# Side-chain recognition between a minibinder and a NifU-like protein

The target was a NifU-like protein from Mycoplasmatota, possibly a single domain of the full protein.

Target sequence: MNYSNALIRRQIIIDYYQNPKNFIKEPISDPNYKVIKTKSDSCADQFDLYLLIKDDLLVDLKFSGSGCIISQTTFDFLSKYLINKKLDEVKKLLSAYLEFIFKDVKNPLLAEEFDIFSSVHMQSNRIICATINAKALNEYLTKE

Starting binder, a three-helix design of 80 residues: NEEEADEEGEEVYEEMMEEVFEALRDGPEAFRRRGFDRRVIRRYVRRAMRRIYRRVLRRPGLSRRARRYIRRQYRRLVRN

Computed backbone of the complex, before any changes:
Amino acid sequence: MNYSNALIRRQIIIDYYQNPKNFIKEPISDPNYKVIKTKSDSCADQFDLYLLIKDDLLVDLKFSGSGCIISQTTFDFLSKYLINKKLDEVKKLLSAYLEFIFKDVKNPLLAEEFDIFSSVHMQSNRIICATINAKALNEYLTKE
Amino acid sequence: NEEEADEEGEEVYEEMMEEVFEALRDGPEAFRRRGFDRRVIRRYVRRAMRRIYRRVLRRPGLSRRARRYIRRQYRRLVRN
């Protein structure tokens, strides 16, 4: 096991947690945003996702709420790669991400930087956190 | 190179960071009442890291070289 890589990954995750990019404090009230509520019946994590879609392009993606360090950081990191993509591409990226988290299956669609979360699949409670928001977004986009 | 070869320090620091992640699992209590507050999260992280770091550095049998490695890693993390 390469301990220096694991240490670097943990440091990066803590930095994202303290310095979020698309995780926001105040809800978005702009009526042009679609709002997705994540289900929380079996999980303490609760988030609202805010999507701005124009001409099949995901122009903006924000989220707010509360949850564990993994749920906040994984979706904040993922959102960087989803913004400004066509919805078809967004769905492909989401599927690749979910497969990576569940099965550690690498996909050329995912940037090498996603390896900061490679250890998550070994811990079932962290898998739930790492997928709650991505699953909700994927489900929404699949249903139209 | 001394920094790359300190296996004891790397192992102990790895254990420390795992403990920090567990301490951060549920998020700060104030966060649940009032939503996200960047200052609350930063204080929460810093408090957990400082508490665990201080305990780790007091571990009996920890070599001076490992202690120095851990202190250096902690300072890099706190400064950023």
């Amino acid at each position: 096991m390469n301990y220096s890589n694991a240490l670097i990954r943990r440091q990066i995750i803590i930095d994202y947690y303290q310095n979020p990019k698309n995780f926001i404090k105040e809800p978005i009230s702009d009526p042009n945003y679609k709002v997705i509520k994540t289900k929380s019946d079996s999980c303490a994590d609760q988030f609202d996702l805010y999507l701005l879609i124009k001409d099949d392009l995901l122009v903006d993606l924000k989220f707010s709420g509360s949850g564990c360090i993994i749920s906040q950081t994984t979706f904040d990191f993922l959102s960087k790669y989803l913004i400004n993509k066509k919805l078809d591409e967004v769905k492909k990226l989401l599927s690749a991400y979910l497969e990576f988290i569940f099965k550690d299956v690498k996909n050329p669609l995912l940037a090498e930087e996603f390896d900061i979360f490679s250890s998550v699949h070994m811990q079932s409670n962290r898998i739930i956190c790492a997928t709650i928001n991505a699953k909700a977004l994927n489900e929404y986009l699949t249903k139209e | 190179n001394e920094e790359e070869a300190d296996e004891e320090g790397e192992e102990v620091y790895e254990e420390m960071m795992e403990e920090v992640f567990e301490a951060l699992r549920d998020g700060p209590e104030a966060f649940r009442r009032r939503g996200f507050d960047r200052r609350v999260i930063r204080r929460y992280v810093r408090r957990a890291m400082r508490r665990i770091y201080r305990r780790v550095l007091r571990r009996p049998g920890l070599s001076r070289r490992a202690r120095r490695y851990i202190r250096r890693q902690y300072r890099r993390l706190v400064r950023n």

The site ran along a target helix that presented hydrophobic L7, I13 and I14 among R10, Q11, Y17 and Q18. It extended into the following loop, through F23 and K25, and across to I69 and R126 on other helical segments.

All structures and effects on binding described here were inferred by computation, and none was observed in an experiment. Each variant was made from the running best, initially the starting binder, and compared with it.

## 1. I41L/R42M/V45S

Three changes fell on the binder's second helix. I41 and V45 had rested against target Y17 and Q18, while R42 had touched target Q18 and hydrogen-bonded to N19. The variant underperformed badly in silico and was discarded. It could not be placed reliably on the target. Loss of the hydrogen bond or of close packing may have contributed, but no single change could be blamed.

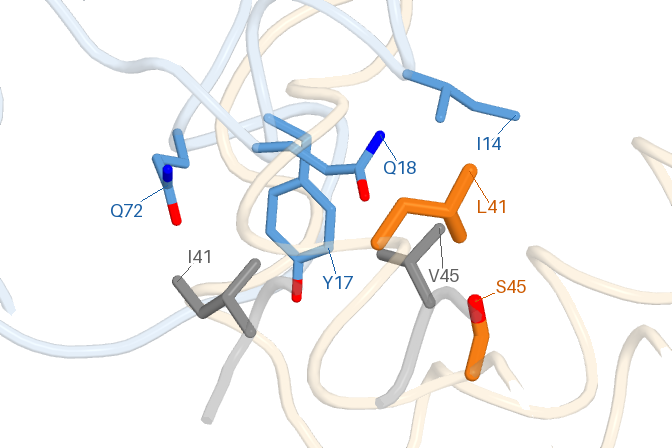
I41L and V45S overlaid on the earlier pose, with old side chains in gray, new ones in orange, and target I14, Y17, Q18 and Q72 in blue. Dashes in these pictures mark polar contacts in a single prediction; the text goes by what most predictions agree on, which may be fewer bonds.

## 2. E10M

Binder E10, on the first helix, had no lasting contact with the target. Methionine was predicted to be harmless but of no real benefit, and the starting binder was retained. M10 found no steady partner either, which probably explained the indifference.

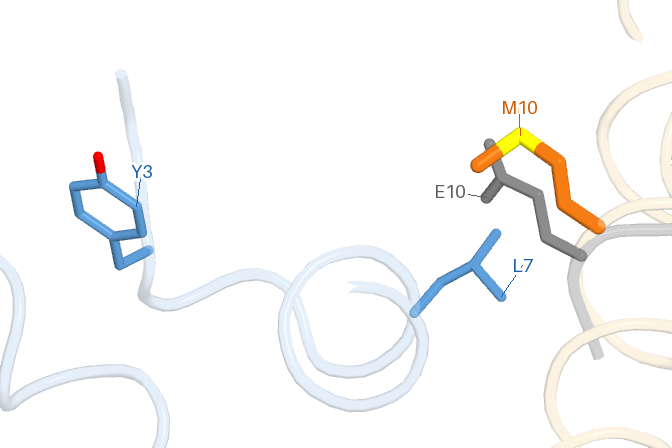
E10M beside target Y3 and L7.

## 3. I41H

Histidine replaced binder I41, which had lain against target Y17 and Q18. The change was expected to hurt and was not kept. The bound arrangement became uncertain, suggesting that a flat, polar ring was a poor substitute for a branched hydrocarbon against the tyrosine.

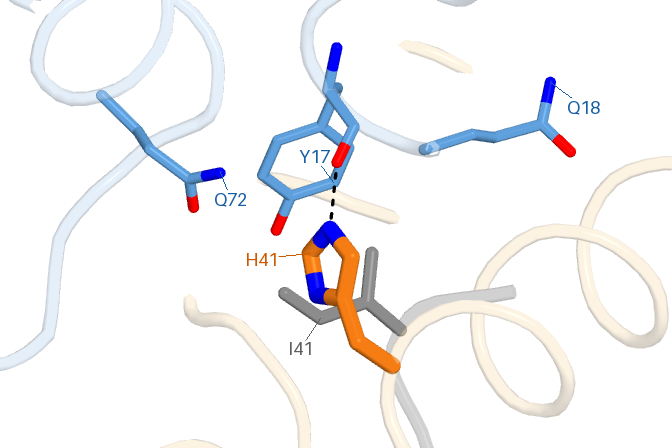
I41H with target Y17, Q18 and Q72.

## 4. R25F

Binder R25, near the end of the first helix, had only grazed target C68 and I69. With phenylalanine there, the variant outperformed the starting binder in silico and became the running best.

F25 nestled against target C68, I69, I70, N125, R126 and C129. This largely nonpolar patch probably suited an aromatic ring better than a charged group that is costly to remove from water. Elsewhere, binder R32 gained a backbone hydrogen bond to target S66, while binder F21 lost touch with target I14.

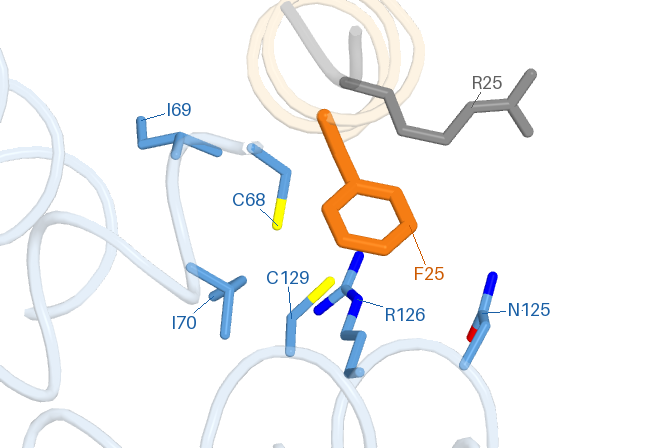
R25F among target C68, I69, I70, N125, R126 and C129.

## 5. L24M

The neighboring binder residue, L24, had sat against target I14 and I69. Its replacement by methionine was expected to reduce affinity sharply, so leucine stayed. No dependable model of the complex emerged. Since both residues are hydrophobic, the difference probably lay in shape, methionine being longer, unbranched and more flexible.

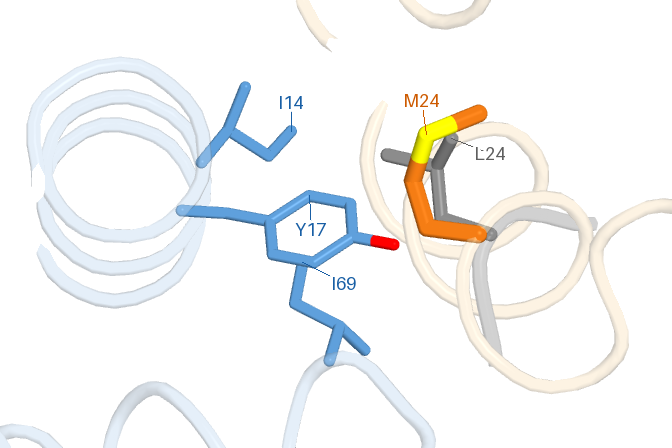
L24M with target I14, Y17 and I69.

## 6. E14R/L24I/R32Y

On the binder's first helix, E14 had touched target L7, and L24 had met target I14 and I69. Binder loop residue R32 had made the backbone hydrogen bond to target S66. Together the changes were predicted to be very harmful and were dropped.

The binder's position was left unresolved. Arginine at position 14 may have been repelled by target R10, and isoleucine branches closer to the backbone than leucine does, but neither effect was isolated from that of the new tyrosine.

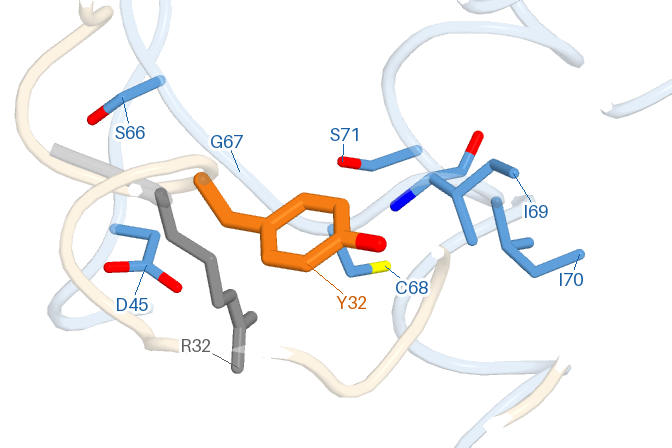
R32Y overlaid on the earlier pose, near target D45 and the stretch from S66 to S71.

## 7. F25L/R33L/V45I

Binder F25 had occupied the patch around target I69 and C129. Binder R33, in the loop, had brushed target S66, and binder V45 had met target Y17 and Q18. This variant underperformed the running best by a wide margin in silico and was set aside. It had no convincing bound orientation. Leucine may have underfilled the space left by the ring, although either accompanying change could also have been responsible.

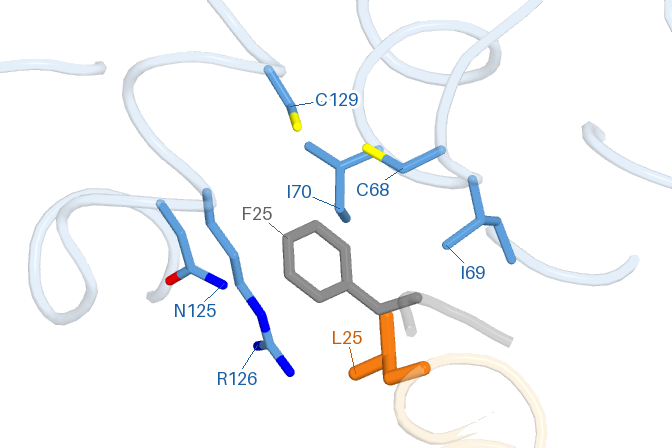
F25L among target C68, I69, I70, N125, R126 and C129.

## 8. E10M/E29P/A66V

These changes lay in the binder's first helix, the following loop and the third helix, respectively, and none of the old residues had steadily touched the target. The combination was expected to enhance affinity greatly, and all three were carried forward.

M10 now leaned on target Y3, while P29 and V66 had no steady contacts. Binder E14 gained a hydrogen bond to target S4, and binder F21 regained target I14. Target Y17 picked up binder L24 and lost binder V45. Because E10M alone had made little difference earlier, any benefit from it apparently depended on context. Proline may have stiffened the loop, or valine adjusted the helical bundle, but the credit could not be divided.

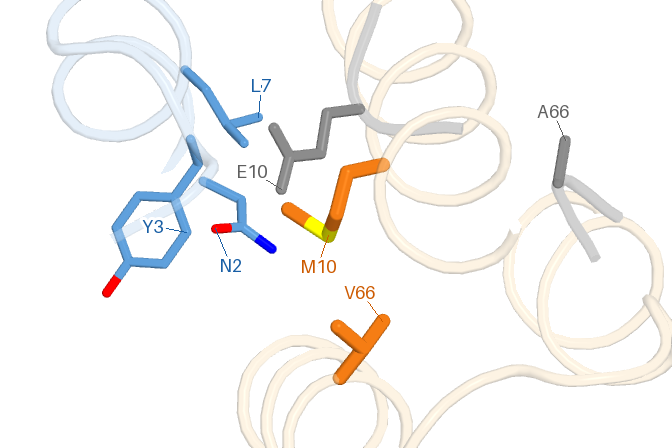
E10M and A66V with target N2, Y3 and L7.

## 9. E14W

Tryptophan replaced binder E14, which had hydrogen-bonded to target S4 and touched L7. The change was predicted to be strongly harmful and was rejected.

W14 spread over target Y3, A6, L7 and R10, but the bond to S4 was gone. Binder E18 also stopped packing against target R10, and binder R42 lost its packing and hydrogen bond with target Q18. The bulky ring seemingly gained its broader contact at the expense of more useful interactions.

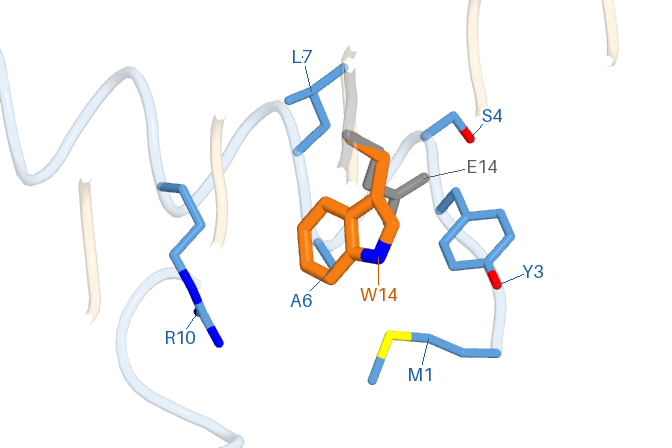
E14W with target Y3, S4, A6, L7 and R10.

## 10. D6M/E14P/M17K

Along the binder's first helix, D6 had lacked a steady partner, E14 had engaged target S4 and L7, and M17 had also rested on L7. The three changes were expected to hurt severely and went no further. Modelling gave no trustworthy complex. Proline tends to break a helix, and lysine would bring a charge against a leucine, so there were at least two plausible causes.

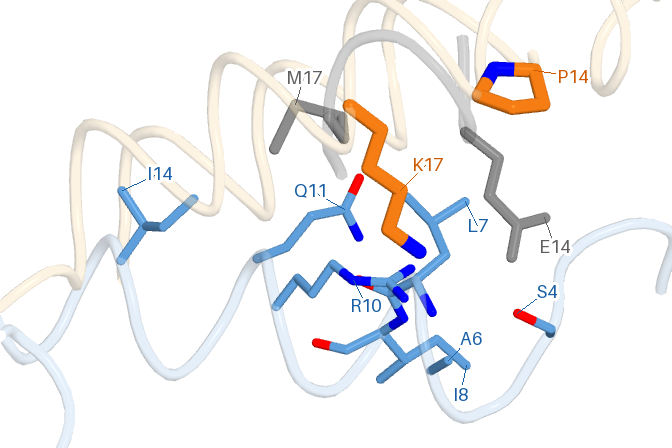
M17K and E14P overlaid on the earlier pose, near target S4, L7, R10 and Q11.

## 11. Y13S

Binder Y13, on the first helix, had covered target L7 and Q11 and hydrogen-bonded to the latter. Serine was expected to reduce affinity greatly and was not adopted. No reliable binding geometry remained. Although serine kept a hydroxyl, it probably lacked both the reach for the bond and the surface for packing.

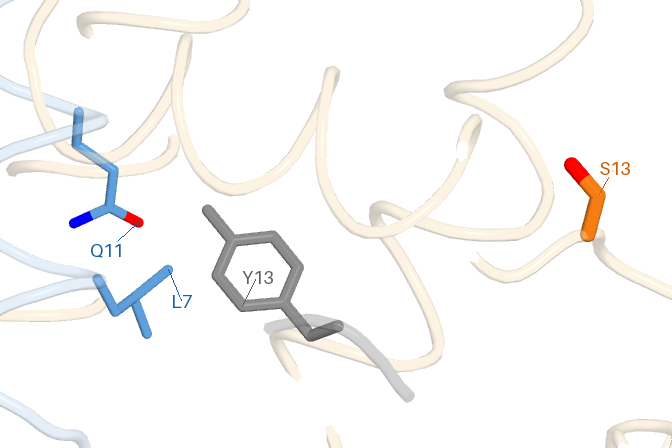
Y13S overlaid on the earlier pose, beside target L7 and Q11.

## 12. R76Q

On the third helix, binder R76 had lain against target I12 and formed a salt bridge with D15. The glutamine variant underperformed in silico, leaving the running best unchanged.

Q76 made no persistent contact, presumably because it was shorter and uncharged. Binder M10, F21 and L24 lost contact with target Y3, I14 and Y17, respectively. Gains elsewhere, including a salt bridge from binder D37 to target K25, evidently did not compensate.

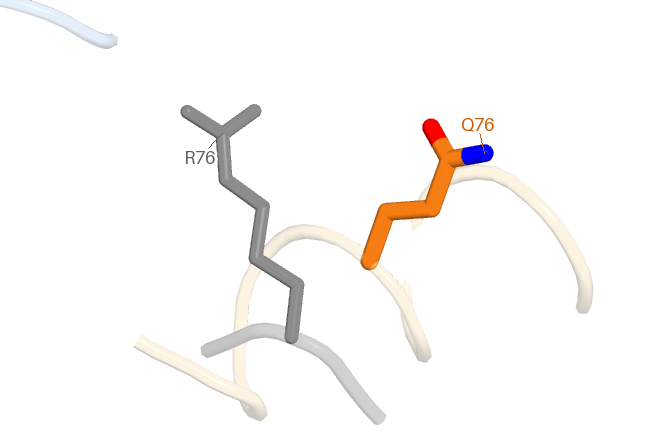
R76Q with the old binder overlaid on the new pose and no target residue near enough to be drawn.

## 13. L77N

Next along that helix, binder L77 had packed against target I14 and D15 and made a backbone hydrogen bond to Q18. Asparagine was predicted to be harmful, and leucine was retained.

N77 hydrogen-bonded to target Q11 instead, and the binder shifted. New backbone bonds formed with target G65 and I69, but binder Y13 and E14 lost their hydrogen bonds and binder M10 left target Y3. The leucine's nonpolar contact had probably helped hold the interface in register.

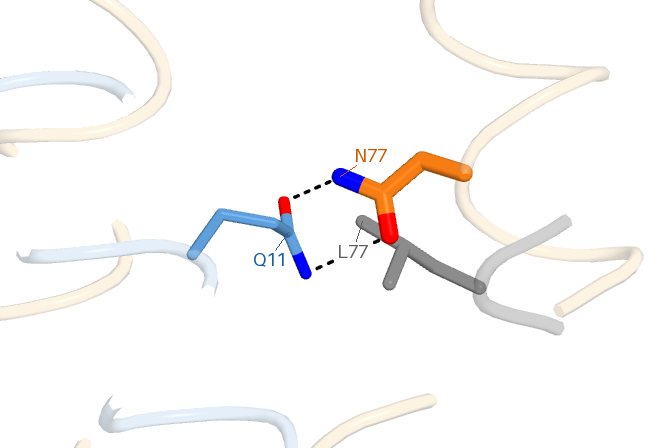
L77N beside target Q11, with the old binder overlaid on the new pose.

## 14. F21W

From the first helix, binder F21 had reached in among target R10, I13, I14, I69, I70 and R126. Tryptophan was expected to hurt considerably and was not kept. The variant could not be positioned with confidence, perhaps because the double ring was too large for this isoleucine-lined space.

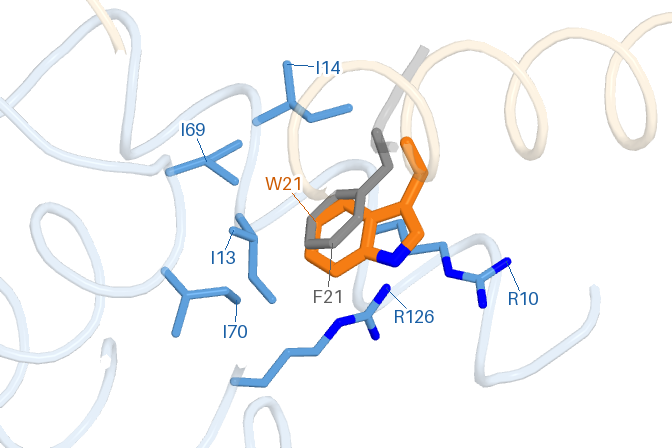
F21W among target R10, I13, I14, I69, I70 and R126.

## 15. F21L

Leucine was then tried in place of binder F21, amid the same target isoleucines and arginines. It too underperformed heavily in silico and was discarded. Again no clear complex formed. With both a larger and a smaller hydrophobic residue disfavored, the site appeared to select for the size and flat shape of a phenyl ring.

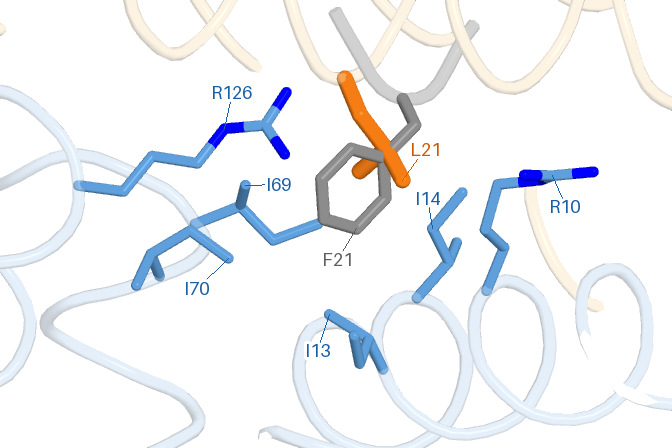
F21L among target R10, I13, I14, I69, I70 and R126.

## 16. Y13F/L24M/V45M

Binder Y13 had engaged target L7 and Q11, binder L24 had touched target I14, Y17 and I69, and binder V45 had met target I14 and Q18. Changing all three was predicted to be highly harmful, and the running best stood. The mode of binding was uncertain. L24M alone had already carried a large penalty, so the result said little about the tyrosine hydroxyl or position 45.

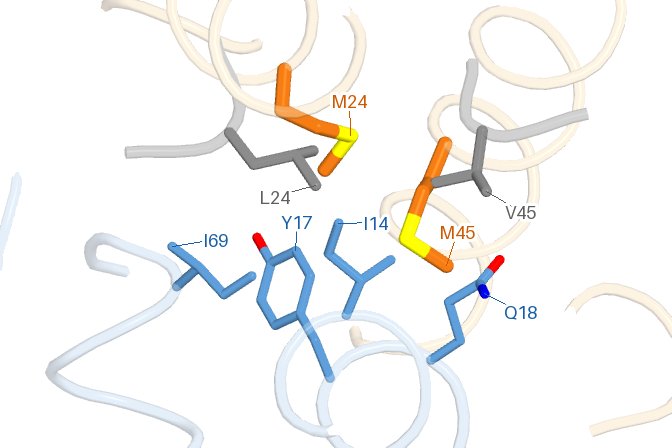
L24M and V45M overlaid on the earlier pose, with target I14, Y17, Q18 and I69.

## 17. Y13W

Tryptophan took the place of binder Y13, the partner of target L7 and Q11. This change was expected to reduce affinity markedly and was dropped.

W13 still touched target L7 but neither packed against nor bonded to Q11. Binder M10, E14 and L24 lost their links to target Y3, S4 and Y17, despite new interactions at target K25 and I69. Taken with the serine result, this suggested that the position needed a ring of tyrosine's size, possibly with its hydroxyl.

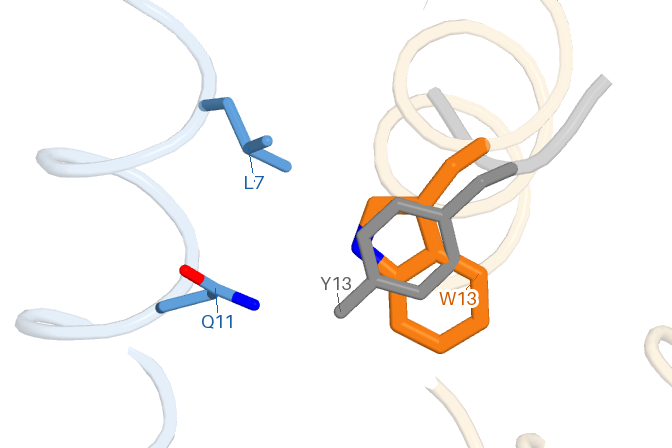
Y13W beside target L7 and Q11.

## 18. F36D

Binder F36, in the loop before the second helix, had rested on target Y17, F23 and S66. Aspartate was predicted to be helpful, and the variant became the running best.

D36 lay against target K25 alone. A negative charge near that lysine may have been favorable, although no salt bridge was modelled. The contacts did not fully explain why giving up the aromatic packing was beneficial.

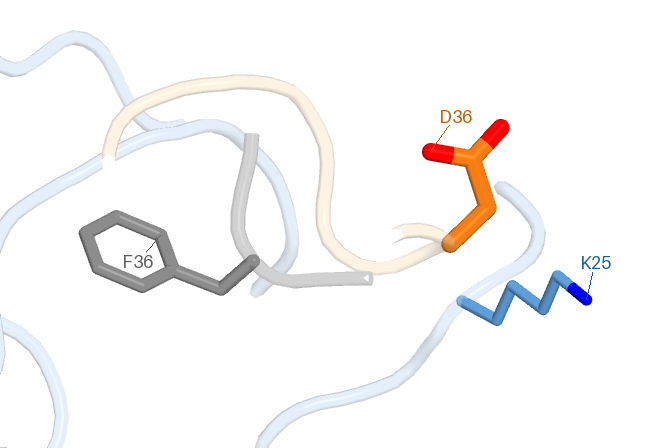
F36D beside target K25, with the old binder overlaid on the new pose.

## The resulting design

The overall best was variant 18, which carried E10M/R25F/E29P/F36D/A66V. It far outperformed the starting binder in silico, and its interface was predicted with confidence.

Final sequence: NEEEADEEGMEVYEEMMEEVFEALFDGPPAFRRRGDDRRVIRRYVRRAMRRIYRRVLRRPGLSRRVRRYIRRQYRRLVRN

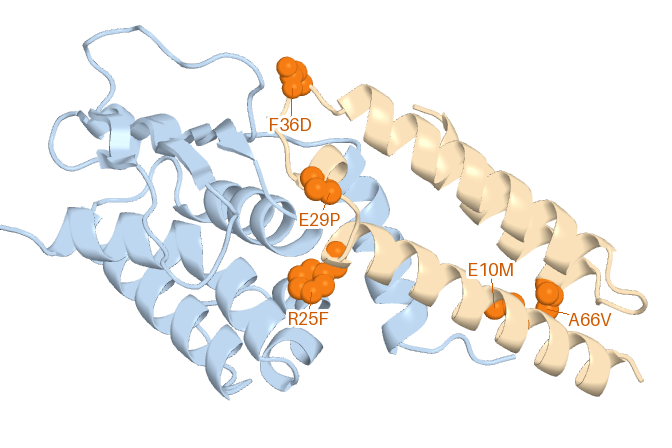
The final complex, with the target in pale blue, the binder in pale orange and side chains that differ from the start as orange spheres.

## What the target asked of a binder

The predictions favored a closely fitted hydrophobic center on the binder's first helix: phenylalanine at 21 among the target's isoleucines, leucine at 24 against target I14, Y17 and I69, and phenylalanine at 25 in the patch containing target C68 and C129. Binder Y13 and M17 covered target L7, with the tyrosine also bonding to target Q11. On the other helices, branched nonpolar residues were preferred at 41, against target Y17, and at 77, against target I14. Binder M10 and V66 met the target's N-terminus, though their separate value was not established.

Around this center, the favored design matched charges. Binder E14 and E18 paired with target R10, binder E22 with target R126, binder R32 with target D45, and binder R76 and R79 with target D15. Single changes supported glutamate at 14, arginine at 76 and, near target K25, aspartate at 36.

The predictions argued against tryptophan at binder positions 13, 14 and 21, smaller residues such as serine at 13 or leucine at 21, methionine at 24, polar replacements at 41 and 77, and loss of the charge at 76. They favored filling a loosely occupied nonpolar patch while preserving the shapes of side chains that already fitted.